The target is a putative bacterial MazF endoribonuclease, a member of a family of RNA-cleaving toxins. The site bound here is made mostly of loops, where the protein's amino terminus lies beside two later stretches of the chain. The binder is an antibody Fv. Every structure and outcome described is a computational prediction, and none comes from an assay.

Target sequence: MAYESMRGALVTVAMQGDFGKPRPALVIQADQFSVHPSVTVLPVTSMLVTAPLLRVTIEPTPENGLQKPSQVMVDKVLTVKREKLGPPIGRIDMAVMVQVERCLAVFLGIAK

Starting design: VH: QVQLQESGPGLVKPSETLSLTCTVSGFPVNSSPLHWVRQAPGKGLEWLGVIEKNGSTKYNTPFTSRLTISVDTSKNQFSLKLSSVTAADTAVYYCARMRNFSIRHWGQGTLVTVSS VL: EIVLTQSPDFQSVTPKEKVTITCRASQSVSRYLHWYQQKPDQSPKLLIKHASNLLSGIPSRFSGSGSGTDFTLTINSLEAEDAATYYCQQDYSELLTFGQGTKLEIK

The predicted pose of the binder on its target:
Amino acid sequence: MAYESMRGALVTVAMQGDFGKPRPALVIQADQFSVHPSVTVLPVTSMLVTAPLLRVTIEPTPENGLQKPSQVMVDKVLTVKREKLGPPIGRIDMAVMVQVERCLAVFLGIAK
Amino acid sequence: QVQLQESGPGLVKPSETLSLTCTVSGFPVNSSPLHWVRQAPGKGLEWLGVIEKNGSTKYNTPFTSRLTISVDTSKNQFSLKLSSVTAADTAVYYCARMRNFSIRHWGQGTLVTVSS
Amino acid sequence: EIVLTQSPDFQSVTPKEKVTITCRASQSVSRYLHWYQQKPDQSPKLLIKHASNLLSGIPSRFSGSGSGTDFTLTINSLEAEDAATYYCQQDYSELLTFGQGTKLEIK
Repeated sequence: MAYESMRGALVTVAMQGDFGKPRPALVIQADQFSVHPSVTVLPVTSMLVTAPLLRVTIEPTPENGLQKPSQVMVDKVLTVKREKLGPPIGRIDMAVMVQVERCLAVFLGIAK
Repeated sequence: QVQLQESGPGLVKPSETLSLTCTVSGFPVNSSPLHWVRQAPGKGLEWLGVIEKNGSTKYNTPFTSRLTISVDTSKNQFSLKLSSVTAADTAVYYCARMRNFSIRHWGQGTLVTVSS
Repeated sequence: EIVLTQSPDFQSVTPKEKVTITCRASQSVSRYLHWYQQKPDQSPKLLIKHASNLLSGIPSRFSGSGSGTDFTLTINSLEAEDAATYYCQQDYSELLTFGQGTKLEIK
């Protein structure tokens, strides 16, 4: 928690409808809102599908803490209570974050 | 390969300034939070402070008036200065790197003795 | 300041037995509690981060549990090489603190 930026971190979150099992999620909320009682995240799944603008694939690395190939679900923006976040398991690299930001901007109609 | 190595004088006189340098390799010195931790002989670990990627520092409460942590990006080093030392400052001093939300990599430590 | 109090301070243990070390925080640290091993004349070594996440290369006989204020490090079948001092550490607060340490010796 202390001294590490949360944007770009992979955290564990208990998701509704999945028996409360913790799942990875990517924090996309800017650090300037770090005191906000809610955190905005994108779910991460190991169930891979072909959806180039809605899914960003991440390979496991020591830095990101993932165990197997996974995808960021750009179309599943979720806001959770800060108290529901587990500790971070790792961080995605900047290149992946840029891809996620681009896909998100397209999905939200900000970029053309 | 990530490495951290402390260097500096092993003996410092009371009332003078203890000055240590940590040379890092395998990563840029301004890419991670970097910590100083010390351990008096036979005692436990004591956190001294941190310098963050952006140069911001935070010091443990007893040291706020005496401790300075700084970075030199051109040499890939960061440093500790502790002023007005006494025998109570005799310890092994460690530099350490925070990575993946924990203090992951440690130097081997250097003993500094404060003695007349 | 968040004070971490470990128990016991010292323990002499028989190989192959289960060892339990506790760490109690003066206020909640959520799961931001880490465990280190330090052998004589060596630097501390991170064993477990965030209460229960075992670092790569650490033997599976080590495990951690807890959340909030009460945390436990367990060595499920002690080996001679596990003789060391163990520290808990929190980074929930910007003022990082360590427990006072638990020294394990082999009988």

Numbering runs sequentially along each chain and follows no antibody scheme. Binder residues are marked heavy or light, and unmarked residues belong to the target.

In the starting model, target Tyr3 is surrounded by heavy Pro33, heavy Val50, heavy Glu52, heavy Lys58, light Glu94 and light Leu96. The third heavy-chain loop, CDR-H3, meets Glu63 and a patch formed by Glu4, Ala9, Pro88, Gly90 and Arg91. The light chain also contacts Met1, Ala2, Pro87 and Pro88. Each step mutates the best design so far and is judged against it.

Step 1 makes heavy V50Y in CDR-H2, where valine rests against target Tyr3. The result is a large predicted loss, and the starting design stays. The variant cannot be placed reliably on the target, so its contacts are unknown. A plausible inference is that a bulky ring crowds the space that the small valine leaves for Tyr3.

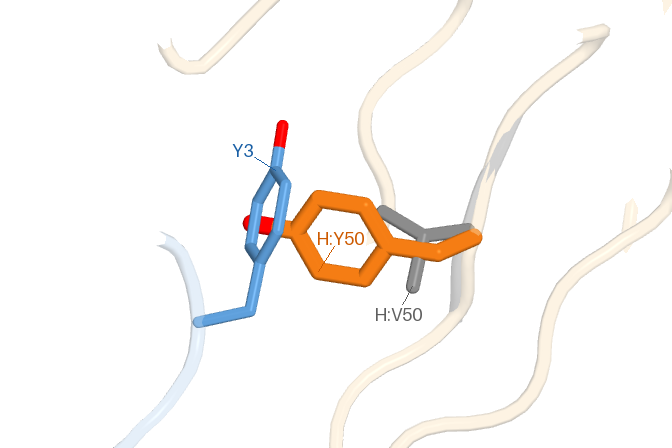
Heavy V50Y beside target Tyr3, with the variant laid onto the earlier design's pose, the old side chain in gray, the new one in orange and the target in blue. Dashes in these pictures mark polar contacts in a single prediction; the description keeps to bonds found in a majority of the models.

Step 2 is heavy N100H, at a CDR-H3 asparagine that lies against Glu63. This variant is a poorer predicted binder and is set aside. Its binding geometry is uncertain, but the larger, more rigid imidazole may fit less well here than a compact amide.

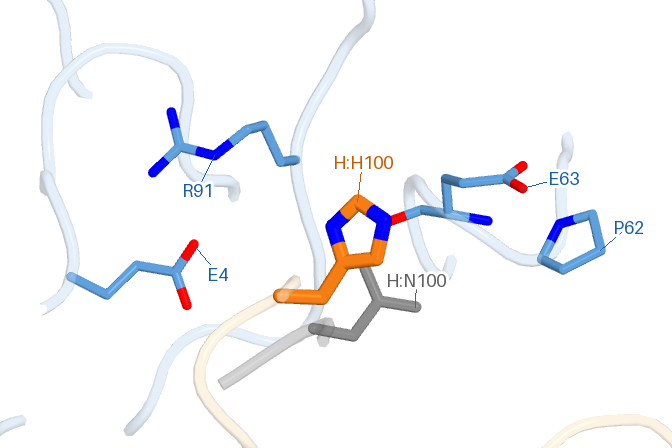
Heavy N100H with target Glu4, Pro62, Glu63 and Arg91.

In step 3, light R31A shortens a CDR-L1 arginine that contacts Pro87. The mutation is predicted to be advantageous and is carried forward. Alanine still reaches Pro87, and heavy Phe101 picks up a contact with Met1. A methyl group appears sufficient against the nonpolar proline ring, whereas a long, charged side chain may cost flexibility and hydration for little return.

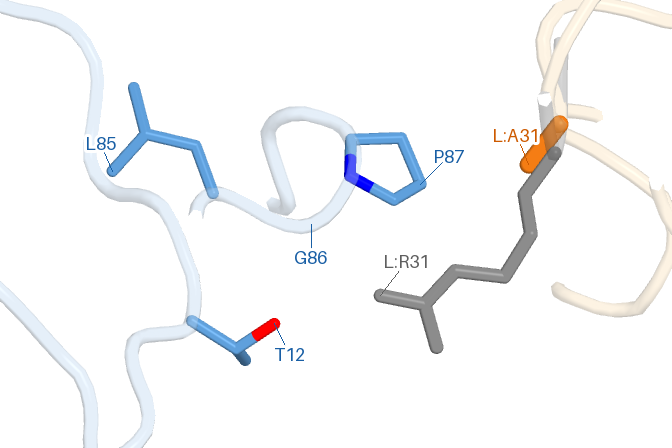
Light R31A with target Thr12, Leu85, Gly86 and Pro87.

Step 4 introduces heavy R99Y in CDR-H3, where arginine only grazes Glu4 and Glu63. The variant outperforms its parent in silico and becomes the best design so far. Tyrosine makes equally little contact with the two glutamates, but the backbone of heavy Phe101 gains a hydrogen bond to Glu4. The benefit may therefore be indirect, arising from the shape of the loop. Charge alone would have argued for keeping arginine near two acids.

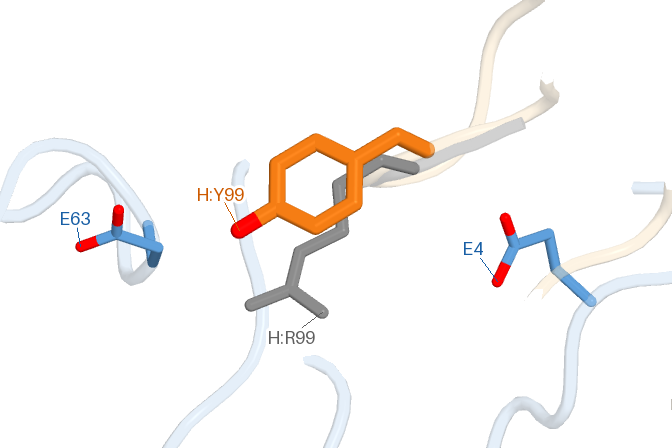
Heavy R99Y with target Glu4 and Glu63.

Step 5 combines heavy K58S/N100D. The CDR-H2 lysine flanks Tyr3, and the asparagine at this stage forms a hydrogen bond to the backbone of Glu63. The pair is predicted to be severely damaging and is dropped. No dependable pose emerges. Serine could leave Tyr3 less covered, while aspartate lacks the amide's hydrogen-bond donor and brings negative charge near a glutamate, but the two effects cannot be separated.

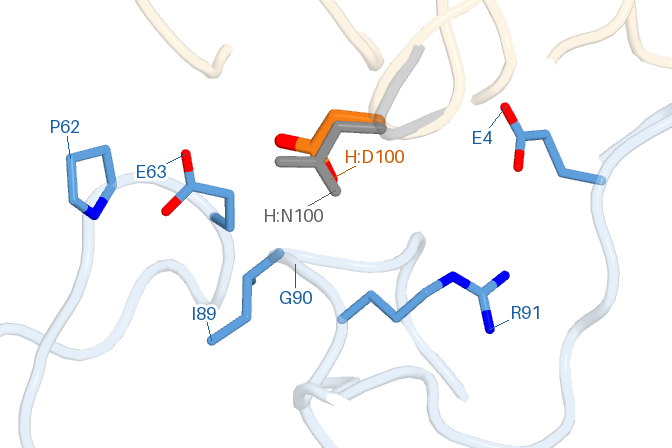
Heavy N100D, laid onto the earlier design's pose, with target residues including Glu4, Glu63 and Arg91.

Step 6 makes heavy F101Y/light Y32V. The phenylalanine sits against Glu4, Ala9, Pro88, Gly90 and Arg91, with its backbone bonded to Glu4, and the light-chain tyrosine spans Met1 and Pro87. A predicted loss follows, so neither mutation is kept. Heavy Tyr101 retains most of the old contacts, trades Gly90 for Ser5, and adds hydrogen bonds to Arg91 and the Ser5 backbone. Light Val32 reaches only Met1. The new bonds may fail to repay the burial of a hydroxyl, or the lost Pro87 contact may outweigh them. Extra hydrogen bonds do not by themselves ensure better predicted binding.

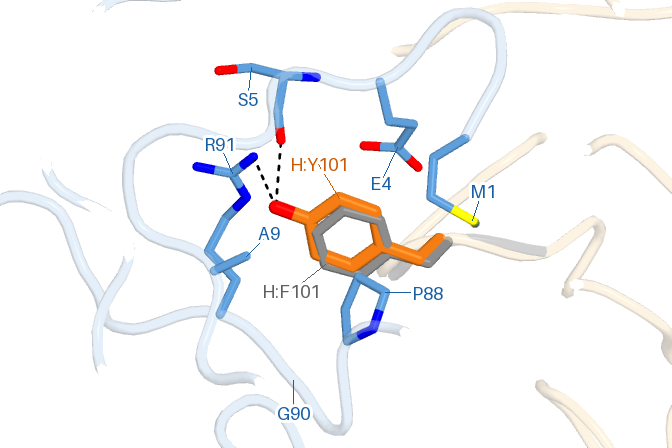
Heavy F101Y with target residues including Glu4, Ser5, Pro88 and Arg91.

In step 7, heavy F101N/light D91F replaces the same phenylalanine along with a CDR-L3 aspartate whose backbone pairs with that of Ala2. The variant underperforms by a wide margin in silico and is discarded. Its position on the target is unresolved. A small amide probably cannot fill the space left by the phenyl ring, and the new light-chain ring might crowd the target's amino terminus. Either or both could be responsible.

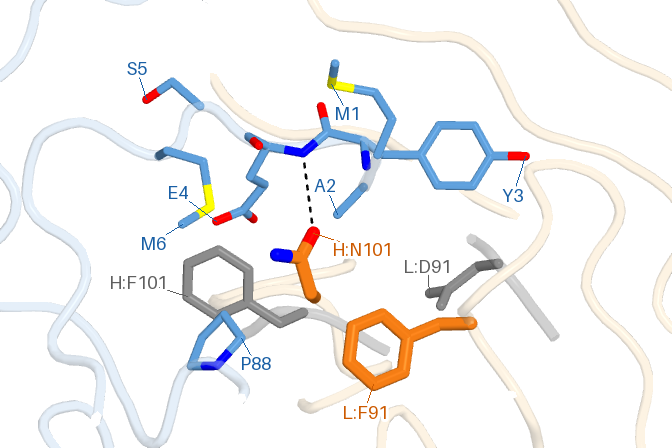
Heavy F101N/light D91F with target Met1 through Met6 and Pro88.

Step 8 tests heavy Y99M, removing the tyrosine that brushes Glu4 and Glu63. This is a much poorer predicted binder, and tyrosine stays. Methionine has the same marginal contacts, so they do not explain the result. Since tyrosine fares better than both arginine and methionine, its ring may support the loop in a way that these flexible side chains do not.

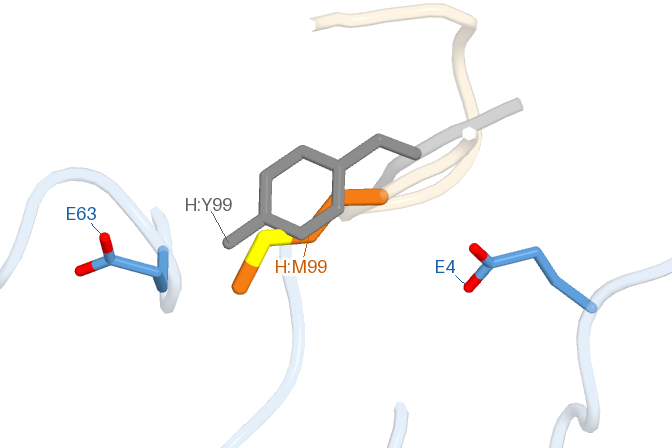
Heavy Y99M with target Glu4 and Glu63.

Step 9 moves one position back to heavy M98F, where methionine touches both Tyr3 and Glu4. The predicted loss is large, and methionine is retained. The model offers no trustworthy arrangement of the complex. Both side chains are hydrophobic, which suggests that shape matters here: methionine can bend into a space that may exclude a rigid ring.

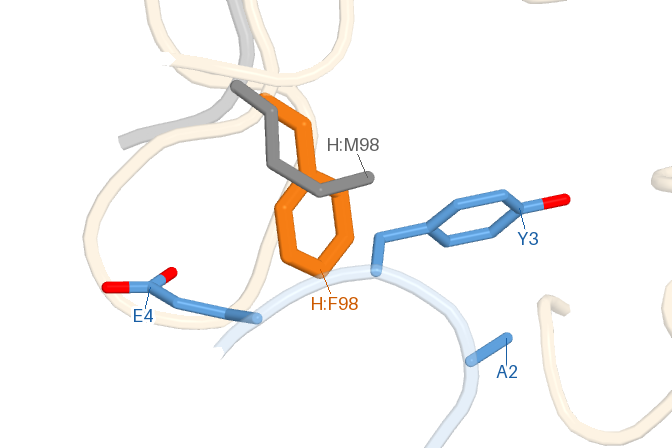
Heavy M98F with target Ala2, Tyr3 and Glu4.

Step 10 is light L95P, at a CDR-L3 leucine with no persistent target contact. It is predicted to be tolerated, with no clear advantage, and is not adopted. Proline also stays off the target, but contacts shift elsewhere. Heavy Pro33 meets Glu4, heavy His35 meets Tyr3, and the backbone of heavy Asn100 bonds to Glu4. Meanwhile heavy Lys58 leaves Tyr3, light Tyr32 leaves Met1, and light Asp91 loses its backbone bond to Ala2. These changes appear roughly to cancel.

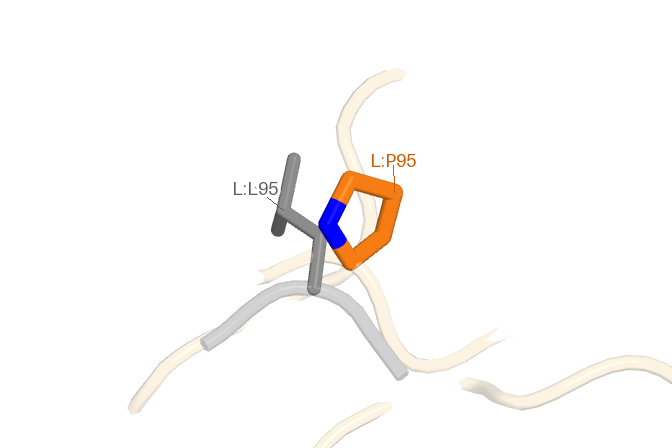
Light L95P, with the old binder laid onto the new pose and no target residue near enough to be drawn.

Step 11 applies heavy N100H to the current background, in which the asparagine bonds to the Glu63 backbone. As in step 2, the variant underperforms in silico and is not kept. Histidine lies against Glu63 without making that hydrogen bond. Asparagine probably has the length and geometry to reach the main chain, a reading also consistent with the aspartate variant of step 5.

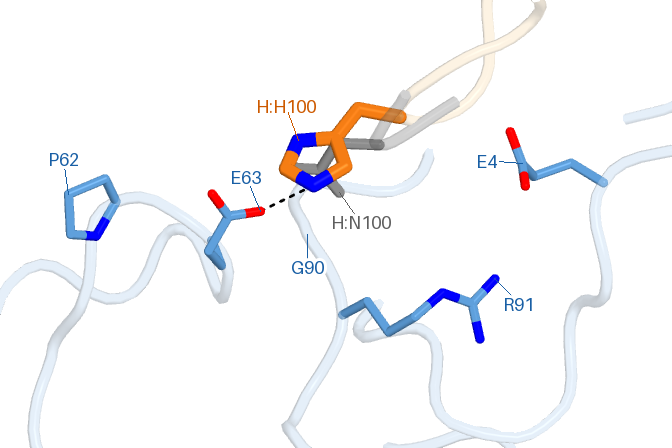
Heavy N100H with target Glu4, Pro62, Glu63, Gly90 and Arg91.

Step 12 pairs light S30R/E94K. The CDR-L1 serine has no lasting contact with the target, while the CDR-L3 glutamate lies against Tyr3 and bonds to it through its own backbone. Together the mutations give a predicted gain, and both enter the best design so far. Light Arg30 forms hydrogen bonds to the backbones of Glu83 and Leu85, and light Lys94 preserves both interactions with Tyr3. Arginine has the reach and the donors to engage carbonyls where a helix gives way to a loop, and the Tyr3 contacts evidently survive a charge reversal. The new bonds are an attractive explanation, although neither mutation is tested alone.

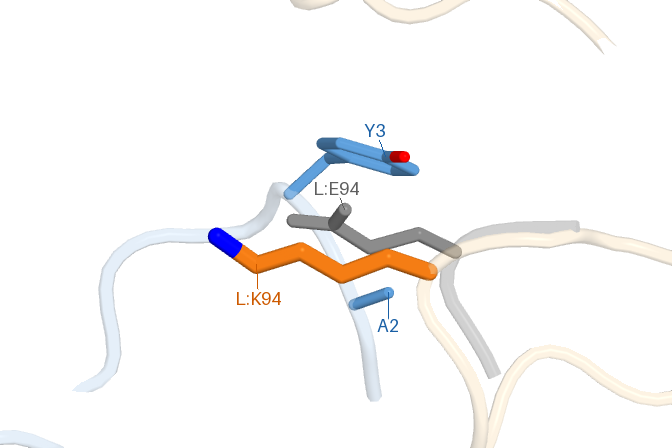
Light E94K with target Ala2 and Tyr3.

In step 13, heavy F101D puts a carboxylate in place of the ring that contacts Glu4, Ala9, Pro88, Gly90 and Arg91. The mutation is predicted to be strongly damaging and is rejected. Aspartate forms a salt bridge with Arg91 and still touches Glu4 and Pro88, but it gives up Ala9 and Gly90 and sets its charge close to that of Glu4. Although light Tyr92 gains Met1, heavy Met98 loses Glu4, light His50 no longer packs against Pro88, and light Arg30 loses its bond to Glu83. The salt bridge apparently cannot offset the repulsion and the thinner packing.

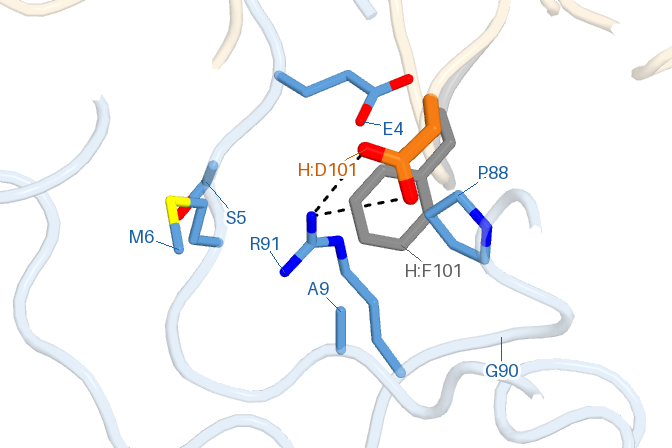
Heavy F101D with target residues including Glu4, Ala9, Pro88 and Arg91.

Step 14 makes light Y92F/L95D in CDR-L3. The tyrosine has no stable target contact, and the leucine now just skims Tyr3. Predicted binding is essentially unchanged, and the pair is not carried forward. Light Phe92 contacts Met1, light Asp95 makes no sustained contact, and the bond from light Arg30 to Glu83 disappears. With both proline and aspartate accommodated, light position 95 looks peripheral to recognition.

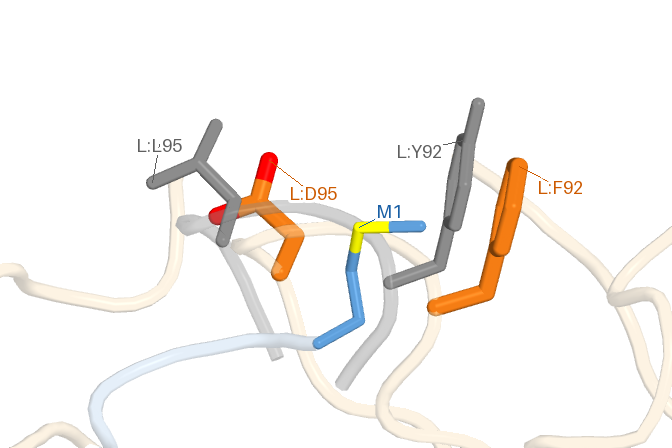
Light Y92F/L95D with target Met1.

Step 15, light A31G, removes the methyl group that rests on Pro87. The change is neutral in silico, so alanine remains. Glycine hardly reaches Pro87, but light Tyr32 gains a contact with Pro88 and light Tyr92 gains one with Met1, which may compensate. Taken with step 3, this suggests that being small matters more at this position than the methyl contact itself.

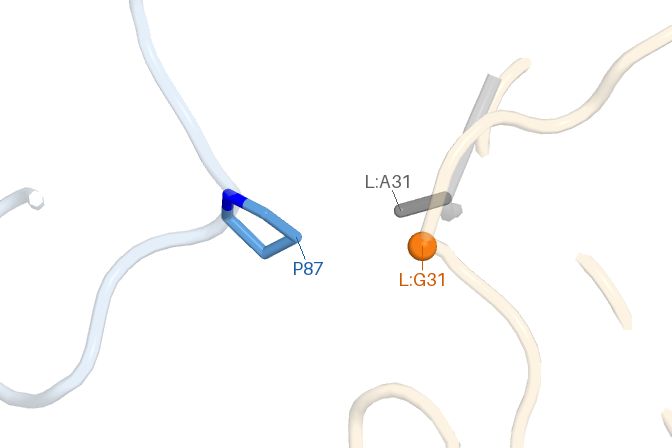
Light A31G with target Pro87.

Step 16 introduces light R30H/D91M. The arginine bonds to the main chain at Glu83 and Leu85, and the aspartate's backbone now pairs with those of Met1 and Ala2. The variant is a poorer predicted binder and is set aside. Light His30 has no steady hold on the target. Light Met91 keeps the bond to Ala2 but exchanges the Met1 bond for packing, and heavy Phe101 also touches Met1. Losing the arginine's reach would fit the reading of step 12, though the methionine may contribute too.

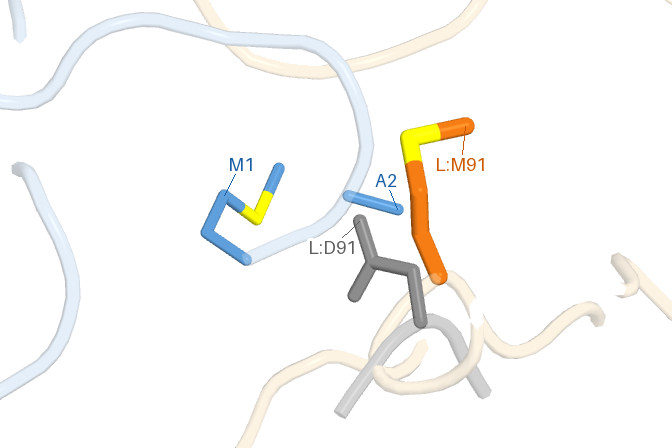
Light D91M with target Met1 and Ala2.

Step 17 makes heavy F101T/light Y32T, replacing the ring on the patch around Pro88 and the ring that spans Met1 and Pro87. The outcome is a large predicted loss, and both aromatic residues stay. The variant settles into no convincing pose. Threonine is probably too short to cover either surface, but the share due to each mutation is unknown.

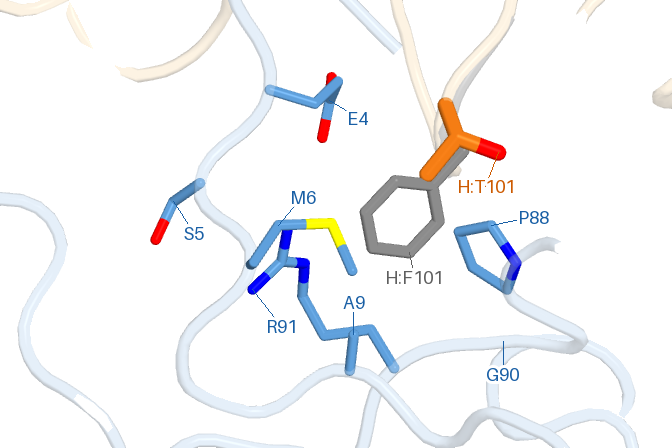
Heavy F101T, laid onto the earlier design's pose, with target residues including Glu4, Ala9, Pro88 and Arg91.

The best design overall is that of step 12, carrying heavy R99Y and light S30R/R31A/E94K. It is a far better predicted binder than the starting design, and its interface is modelled with confidence.

Final design: VH: QVQLQESGPGLVKPSETLSLTCTVSGFPVNSSPLHWVRQAPGKGLEWLGVIEKNGSTKYNTPFTSRLTISVDTSKNQFSLKLSSVTAADTAVYYCARMYNFSIRHWGQGTLVTVSS VL: EIVLTQSPDFQSVTPKEKVTITCRASQSVRAYLHWYQQKPDQSPKLLIKHASNLLSGIPSRFSGSGSGTDFTLTINSLEAEDAATYYCQQDYSKLLTFGQGTKLEIK

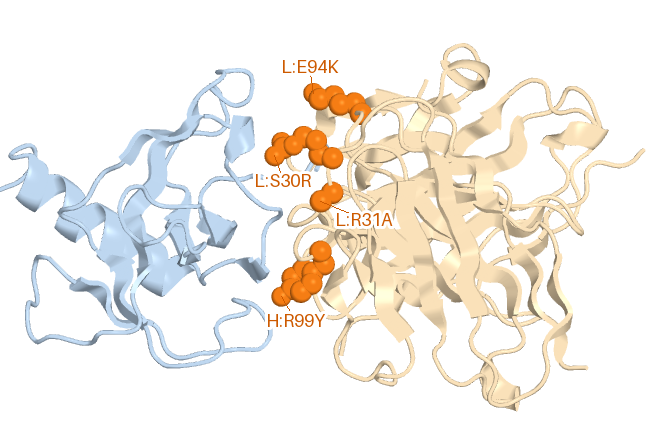
The whole final complex, with the target in pale blue, the binder in pale orange and the side chains that differ from the start as orange spheres.

Against this target, the predictions favor a binder that encloses Tyr3 without crowding it and covers the patch of Glu4, Ala9, Pro88, Gly90 and Arg91 with a nonpolar ring. That means a compact valine at heavy 50, a flexible methionine at heavy 98 and phenylalanine at heavy 101. Between the last two, they favor tyrosine at heavy 99, probably as support for the loop, and asparagine at heavy 100 to bond with the Glu63 backbone. On the light chain, they favor a small residue at 31 beside Pro87, and arginine at 30 together with lysine at 94. The preferred design also keeps light Tyr32 and light His50 against the target's two prolines, and backbone hydrogen bonds from light 91 and 94 to the amino-terminal segment. Light 92 and 95 appear to allow some variation.

The predictions disfavor aromatic bulk at heavy 50 or 98, methionine at heavy 99, histidine at heavy 100 and an acid at heavy 101. With less certainty, because the evidence comes from paired mutations, they also disfavor an acid at heavy 100, shorter residues at heavy 58 or light 32, and large hydrophobic residues at light 91. Every variant lacking heavy Phe101 is a poorer predicted binder, even when it gains hydrogen bonds or a salt bridge in return.